# Editing a nanobody against hemoglobin protease

An exposed protein strand poses a double chemical problem. Its backbone needs hydrogen-bond partners, while the greasy side chains around it need cover from water, and a binder has to supply both without stranding a polar group. The site here, on hemoglobin protease from Enterobacteriaceae, mixed such strands with loops bearing prolines and charged residues.

The target sequence, possibly a single domain of the protein: MNGVQGDNLHKIGEGVLKVNGTGINPGGLKVGDGTVILAQRPDEDGKVQAFSSVNIASGRPTVILTDSRQVNPDNISWGF

The starting nanobody: QVQLQESGGGLVQPGGSLRLSCAASGLSSIINEMSWYRQAPGKERELVATTSSGGGYTQYADSVKGRFTISRDNAKNTVSLQMNSLKPEDTAVYYCNLLILIRRVRFLYWGQGTQVTVSS

This is the structural model for those sequences.
């Protein structure tokens, strides 16, 4: 899985998507269904962010943040 | 922001005991699970023990059953691991882990780790 650079991602469908790139991705994540695991790893400077924001549809999706660095929790929103 | 402070690691002879402790601060009121993991050199991090906030679920890795006991103090947001009958294969960095569930988001928080070394 390569979610490292610059792109917004919209997860649809019931499956599991694991994001395991490296470094900082400035793009946003929209989760419509299924499970997303945010497991981004640090770059050489120790910097890590899977997405700058996460927006989660009501009632169905699950998001797993494998550590506190994956997304700023203030930028997580629910409902769309 | 959530901060974890681990303590209690060290050097001990085989057959000895250690008690690890992890105190969490900066939390909302609910920690759904508190766990200990360990990672030996060259190996993947593995679950050692976990316990739920309500106390209805406690689980241990097979390799530590009967020797290790996990406990938590919800008033202090502290989890401890009593490690008895220690063996050289228990040598590892031990990590405290918290699971917080908010509206279908599972937040995992990790301590910095504390070294446990069991050697004759």
């Amino acid at each position: 899985m390569n979610g490292v650079q610059g792109d917004n991602l919209h997860k649809i469908g019931e499956g599991v998507l694991k994001v395991n790139g490296t470094g900082i991705n400035p793009g946003g994540l929209k989760v419509g269904d299924g499970t997303v695991i945010l497991a981004q790893r640090p770059d050489e400077d120790g910097k890590v962010q899977a997405f700058s924001s996460v927006n989660i549809a009501s009632g169905r999706p699950t998001v797993i943040l494998t550590d506190s660095r994956q997304v700023n929790p203030d930028n997580i929103s629910w409902g769309f | 922001q959530v901060q974890l402070q681990e303590s209690g690691g060290g050097l001990v002879q085989p057959g000895g005991s250690l008690r690890l402790s992890c105190a969490a601060s900066g939390l909302s009121s609910i920690i759904n699970e508190m766990s200990w993991y360990r990672q030996a050199p060259g190996k993947e991090r593995e679950l050692v023990a976990t316990t739920s906030s309500g106390g209805g679920y406690t689980q241990y890795a097979d390799s530590v059953k009967g020797r290790f006991t996990i406990s938590r103090d919800n008033a202090k947001n502290t989890v401890s691991l009593q490690m008895n009958s220690l063996k050289p294969e228990d040598t590892a960095v031990y990590y405290c882990n918290l699971l917080i569930l908010i509206r279908r988001v599972r937040f995992l928080y990790w301590g910095q780790g504390t070294q446990v070394t069991v050697s004759s």

All structures and binding effects described here were computed, and none was observed in an experiment. Residues are numbered sequentially along each chain, without an antibody numbering scheme.

In the starting model, the binder's CDR3 loop ran alongside a target strand, pairing backbones with V63 and L65. The binder's V105 and F107 covered the target's L65, and also touched its W78 and I76, respectively. Each step was made from the parent, meaning the best design up to that point.

## Step 1: R104W and F107L

Following the edits R to W at position 104 and F to L at position 107, both in CDR3, the binder was predicted to bind less tightly. R104 had lain along the target's G59, R60 and P61 and hydrogen-bonded to R60, P61 and T62, while F107 had covered L65 and I76. The variant had no reliable pose, so its contacts could not show which edit mattered.

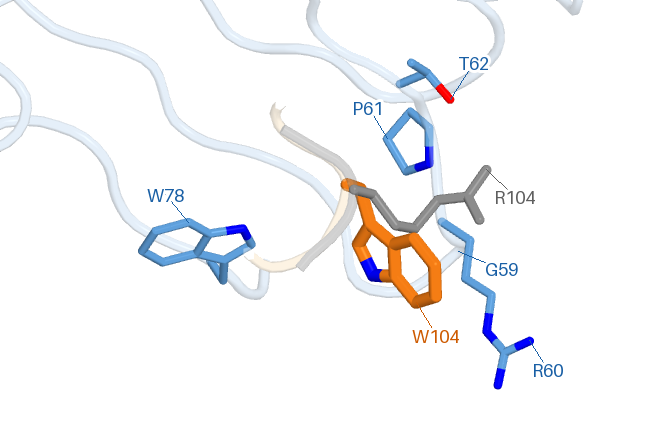
R104W near the target's G59, R60, P61, T62 and W78, with the old side chain gray, the new one orange and target residues blue. In every panel, a dashed line is a polar contact in that particular model; some don't hold up in repeat predictions, and the text doesn't count them.

## Step 2: L108Y

With L to Y at position 108 in CDR3, the binder was expected to bind more tightly. Like the leucine, the tyrosine paired its backbone with the target's L65 and touched T66, but it also reached I64. In this pose, the broader ring probably helped by covering more of the strand. This variant became the parent.

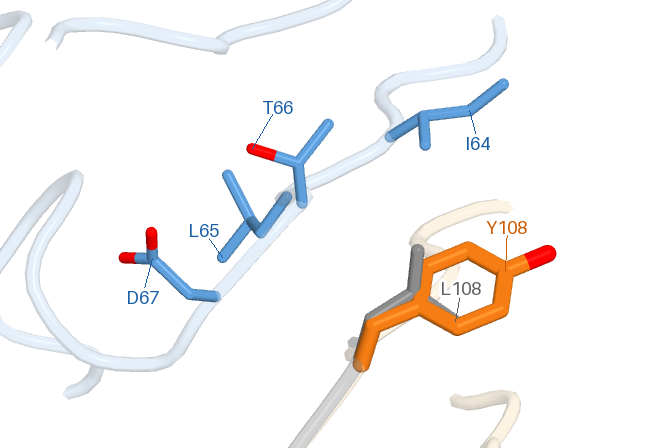
L108Y beside the target's I64, L65, T66 and D67.

## Step 3: V105D and Y108T

After V to D at position 105 and Y to T at position 108, the binder likely bound far more loosely. V105 had nestled among the target's V63, L65 and W78, a costly place to bury a charge, and threonine is short of the reach that Y108 had toward I64. Either could have hurt, but no dependable pose emerged.

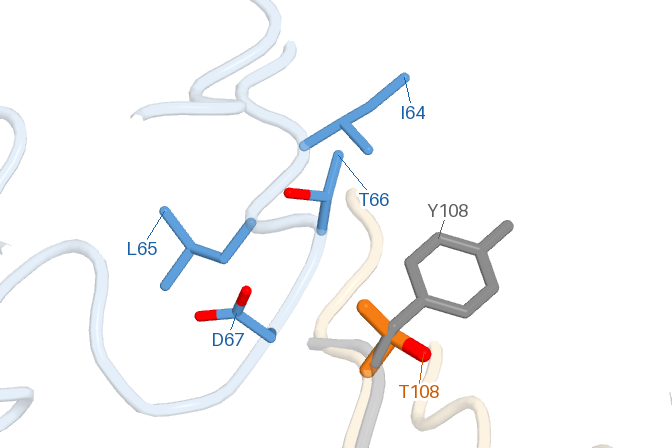
Y108T, laid onto the parent's pose, near the target's I64, L65, T66 and D67.

## Step 4: R104I

Next to the parent, the variant with R to I at position 104 was predicted to bind much worse. The arginine had rested on the target's R60 and P61 and hydrogen-bonded to the P61 backbone. Isoleucine's side chain cannot make that bond, which may have mattered in this arrangement of the loop. The variant's placement was uncertain.

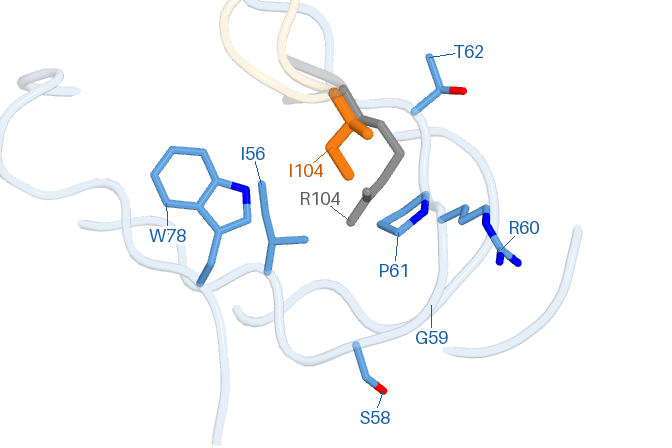
R104I near the target's I56, G59, R60, P61, T62 and W78.

## Step 5: R104I and Y109M

Following R to I at position 104 together with Y to M at position 109, the binder was predicted to bind far more tightly. The pose shifted. I104 touched only the target's R60, but M109 reached L65 and P73 as well as S68, the tyrosine's sole partner. The binder's Q1 gained hydrogen bonds to the backbones of the target's V48 and R69. In exchange, the binder lost R103's backbone bond to W78, V105's contact with L65 and R106's with I64.

Only M109 separated this variant from the one in step 4, so it made the difference when isoleucine occupied position 104. Its flexible, nonpolar chain plausibly fitted where a rigid tyrosine could not. Both edits were carried forward.

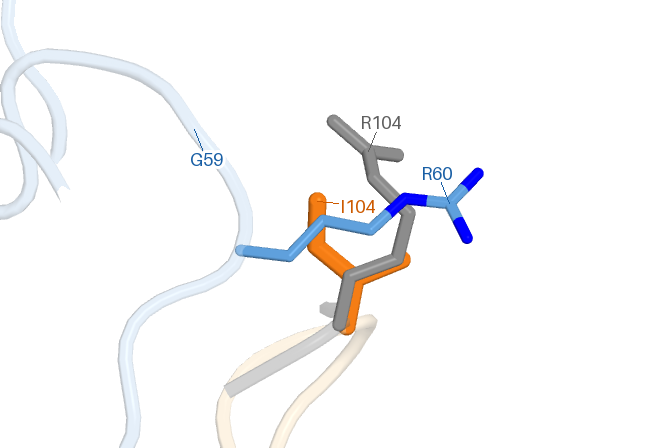
R104I near the target's G59 and R60, with the old binder laid onto the new pose.

## Step 6: V105T and M109Y

With V to T at position 105 and M to Y at position 109, the binder was expected to bind much less tightly. V105 had been sitting against the target's I56, P61 and W78, where threonine would bring a hydroxyl into greasy surroundings. Tyrosine gave up the methionine that had met L65, S68 and P73. No trustworthy pose resulted, as in step 4, which also combined I104 with Y109, so the threonine's share was unclear.

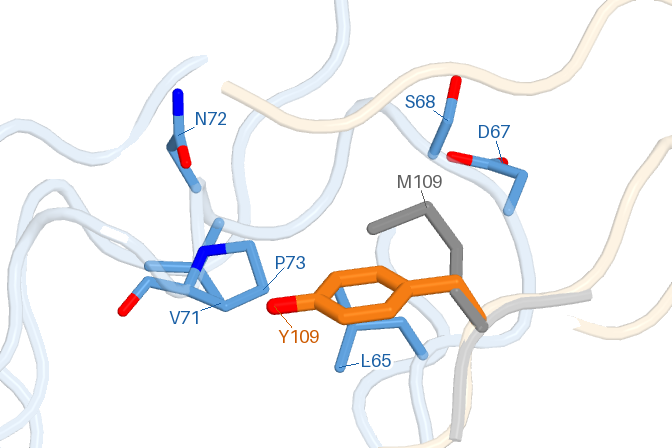
M109Y, laid onto the parent's pose, near the target's L65, S68, N72 and P73.

## Step 7: S29T and I104L

After S to T at position 29 in CDR1 and I to L at position 104, the binder likely bound far more loosely. S29 had hydrogen-bonded to the target's D74 through backbone and side chain, whereas T29 made no lasting contact. L104 still touched R60, but the binder's Q1 let go of V48 and R69. The contacts pointed toward position 29, though the edits were not separated.

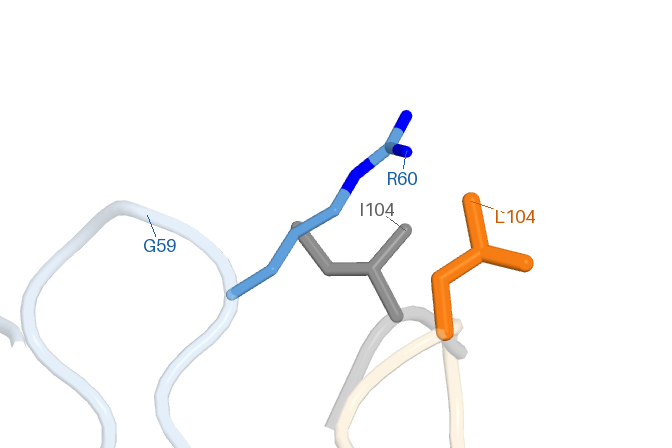
I104L beside the target's G59 and R60.

## Step 8: L27F and F107G

Next to the parent, the variant with L to F at position 27 in CDR1 and F to G at position 107 was predicted to bind much worse. L27 had leaned on the target's P73, and F107 had filled a nonpolar patch formed by V54, V63, P73 and I76. Glycine would leave that patch bare and loosen the backbone. Without a convincing pose, the effect of F27 remained unknown.

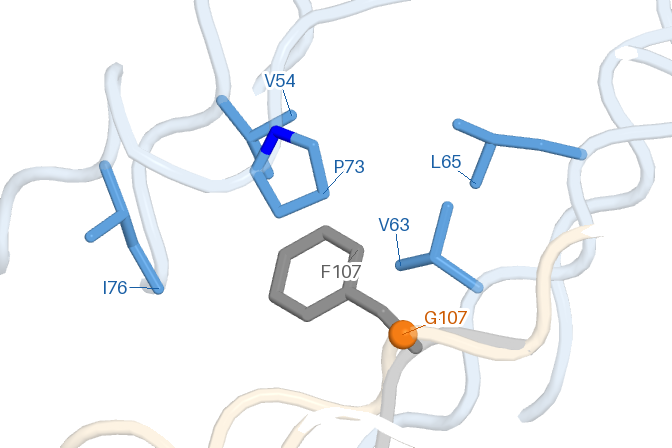
F107G, laid onto the parent's pose, near the target's V54, V63, L65, P73 and I76.

## Step 9: I100F

Following I to F at position 100 in CDR3, the binder was predicted to bind far less tightly. The isoleucine had only grazed the target's P73, and the phenylalanine found no stable partner. Yet the binder's Q1 lost its bonds to V48 and R69, and its V2 left N72. The larger ring may have disturbed the binder's own packing and displaced its N-terminus.

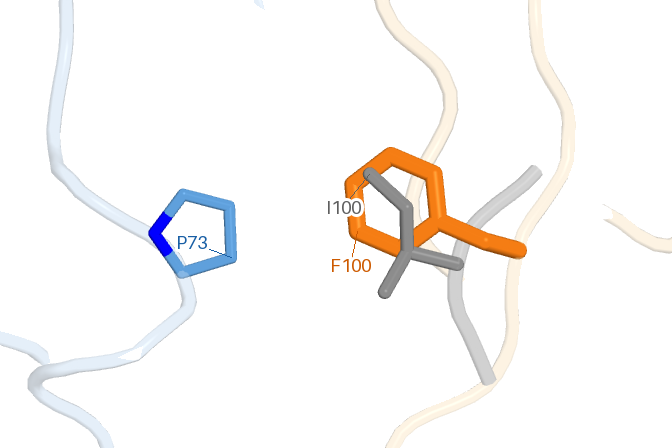
I100F near the target's P73.

## Step 10: R103W

With R to W at position 103 in CDR3, the binder was expected to bind less tightly. Both side chains lay against the target's W78, so the contacts did not explain the decline. Putting one aromatic ring beside another was no guarantee of a gain.

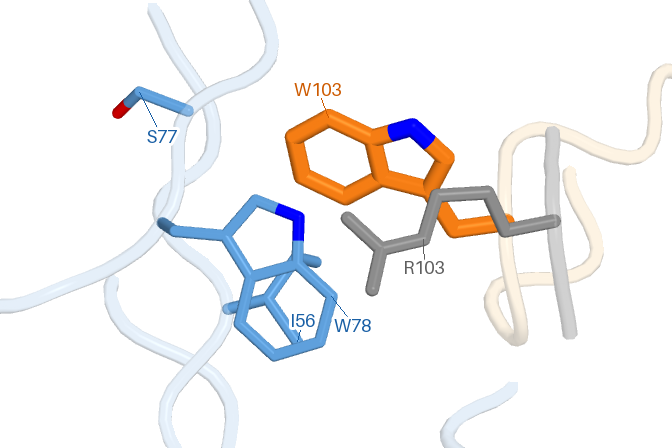
R103W near the target's I56, S77 and W78.

## Step 11: L27M and S28F

After L to M at position 27 and S to F at position 28, both in CDR1, the binder likely bound much more loosely. M27 did not maintain the leucine's contact with the target's P73. F28 touched that proline instead, but gave up the serine's backbone and side-chain hydrogen bonds to D74. The loop seemed to have slipped, and either edit could have caused it.

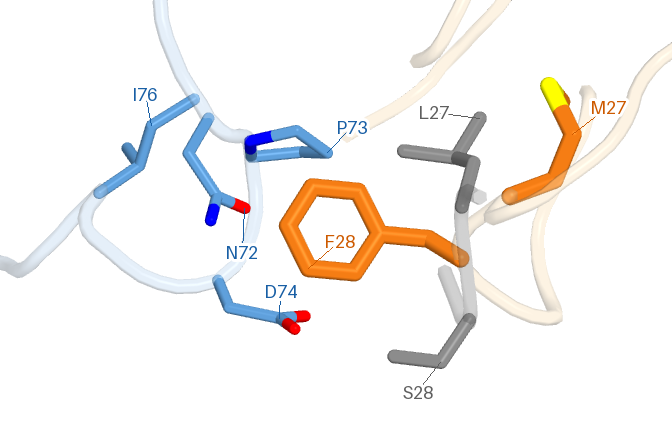
S28F and L27M near the target's N72, P73, D74 and I76.

## Step 12: R103A and Y108L

Next to the parent, the variant with R to A at position 103 and Y to L at position 108 was predicted to bind worse. A103 still touched the target's W78. L108 kept the backbone pairing with V63 and L65 and the contact with I64, but lost T62, which the binder's R106 picked up. These modest changes did not clearly account for the result.

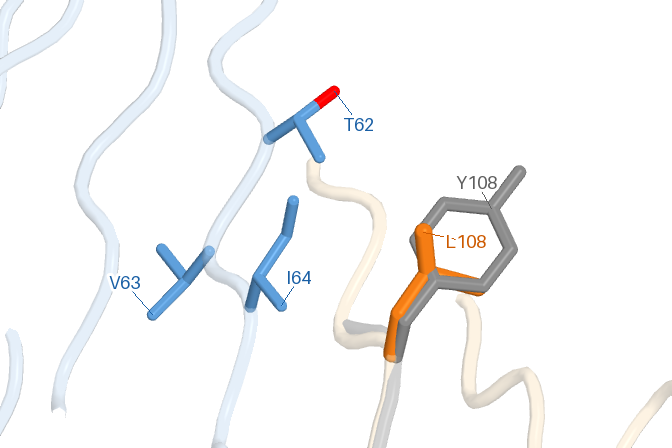
Y108L beside the target's T62, V63 and I64.

## Step 13: S28Y

Following S to Y at position 28, the binder was predicted to bind about as tightly as the parent. Tyrosine lost the serine's side-chain bond to the target's D74, but kept the backbone bond and lay against that aspartate. Together with step 11, this suggested that the position could take a ring provided the backbone stayed in place. The parent kept its serine.

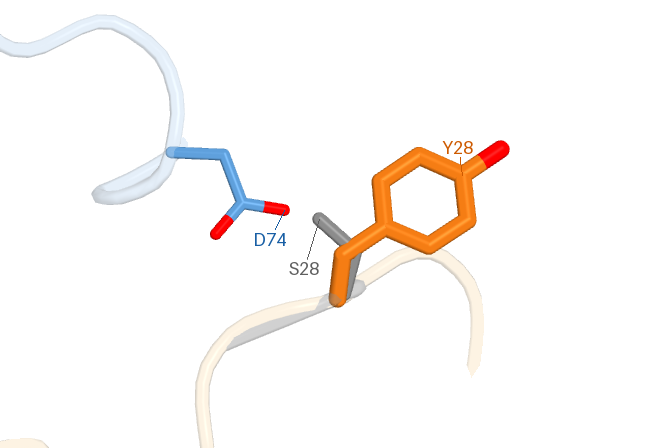
S28Y beside the target's D74.

## Step 14: S29F

With S to F at position 29, the binder was expected to bind far less tightly. The ring met the target's P73 and D74, but the serine's hydrogen bonds to D74 disappeared, as did the hold of the binder's Q1 on V48 and R69. Since threonine had also lost D74 in step 7, this spot probably needed serine's small size as well as its hydroxyl.

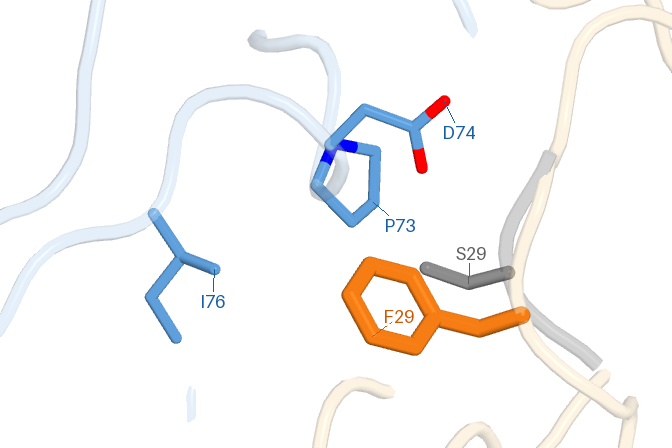
S29F near the target's P73, D74 and I76.

## Step 15: F107L

After F to L at position 107, the binder likely bound far more loosely. The pose shifted, taking this residue from the target's V54, V63, P73 and I76 over to L65, D67 and S68. The binder's I104 gained I56 and P61 and its V105 gained V63, but Q1 lost V48 and R69. Leucine, though nonpolar, was apparently too small or the wrong shape to replace the ring.

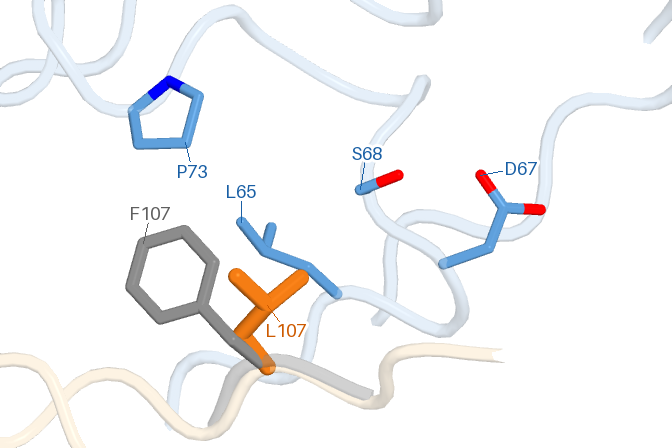
F107L near the target's L65, D67, S68 and P73, with the old binder laid onto the new pose.

## Step 16: S28G and Y108D

Next to the parent, the variant with S to G at position 28 and Y to D at position 108 was predicted to bind much worse. Glycine removed a hydroxyl that had bonded to the target's D74. Aspartate put a charge where tyrosine had covered T62 and I64, and it is also a poor strand former. Both were plausible costs, and the variant could not be placed with confidence.

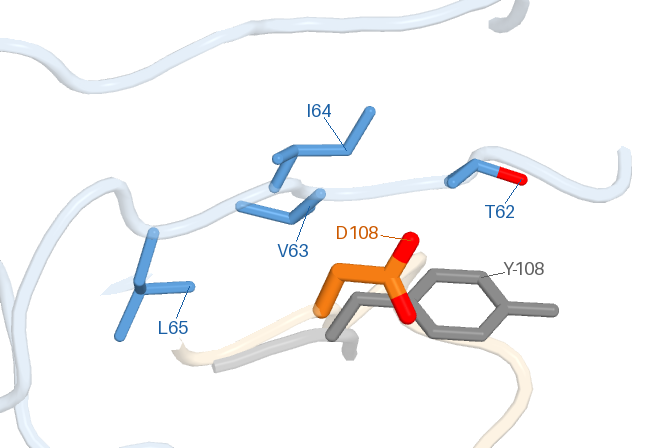
Y108D, laid onto the parent's pose, near the target's T62, V63, I64 and L65.

## Step 17: I104W and Y108M

Following I to W at position 104 and Y to M at position 108, the binder was predicted to bind more tightly. Where isoleucine had touched only the target's R60, tryptophan also reached W78 and F80 and hydrogen-bonded to the G59 backbone. M108 kept the backbone pairing with V63 and L65 but left T62 and I64, and the binder's R106 took up T62.

An indole offers both a broad face and a hydrogen-bond donor, which seemed to suit this spot, although W104 had also been in step 1's weaker variant, with L107 and a different parent. Neither edit was tested alone, and both were kept.

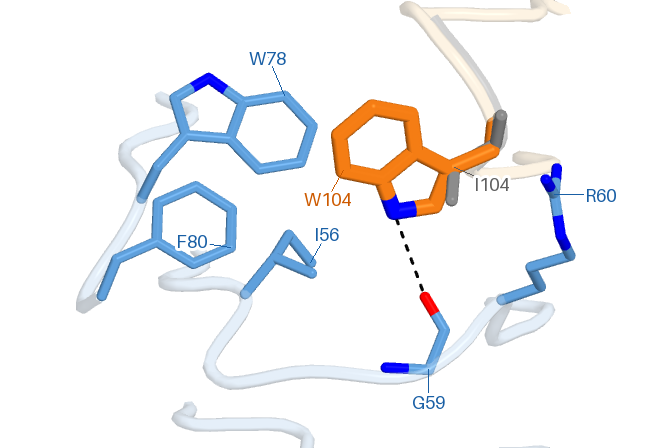
I104W near the target's I56, G59, R60, W78 and F80.

## The resulting design

The best design overall came from step 17: QVQLQESGGGLVQPGGSLRLSCAASGLSSIINEMSWYRQAPGKERELVATTSSGGGYTQYADSVKGRFTISRDNAKNTVSLQMNSLKPEDTAVYYCNLLILIRWVRFMMWGQGTQVTVSS

It differed from the start by R to W at position 104, L to M at position 108 and Y to M at position 109. Its interface was modelled with confidence, and it was predicted to bind far better than the starting nanobody.

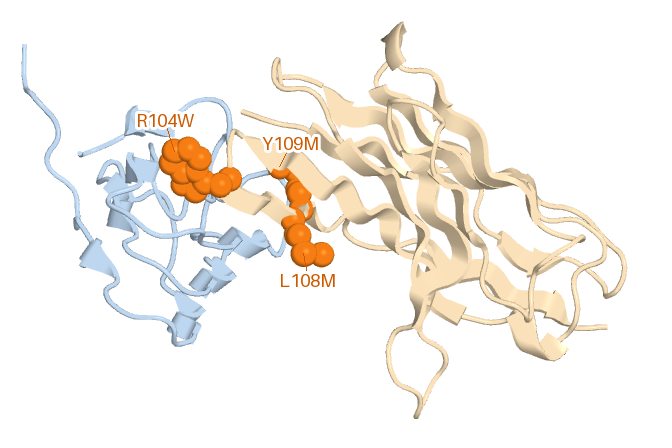
The final complex, with the target pale blue, the binder pale orange and side chains that differ from the start shown as orange spheres.

## What this target wants from a binder

The predictions favored a backbone strand, binder positions 106, 108 and 110, paired with the target's P61, V63 and L65, with nonpolar side chains in between. These were valine at 105 against I56, P61, I76 and W78, phenylalanine at 107 against V54, V63, P73 and I76, and flexible methionine at 109 against L65, S68 and P73. Tryptophan at 104, reaching the target's G59, R60, W78 and F80, was favored in combination with methionine at 108. Arginine remained the preferred residue at 103.

Beyond that strand, the models favored a small hydrogen-bonding serine at binder position 29 facing the target's D74, while position 28 accepted serine or tyrosine. They also favored keeping the binder's N-terminus against the target's V48 and R69.

On this evidence, the edits to avoid were shrinking F107 and placing phenylalanine at 29 or 100, tryptophan at 103, or tyrosine at 109 alongside I104. Aspartate or threonine at 105 or 108 also looked unfavorable, though each was tried only alongside another edit.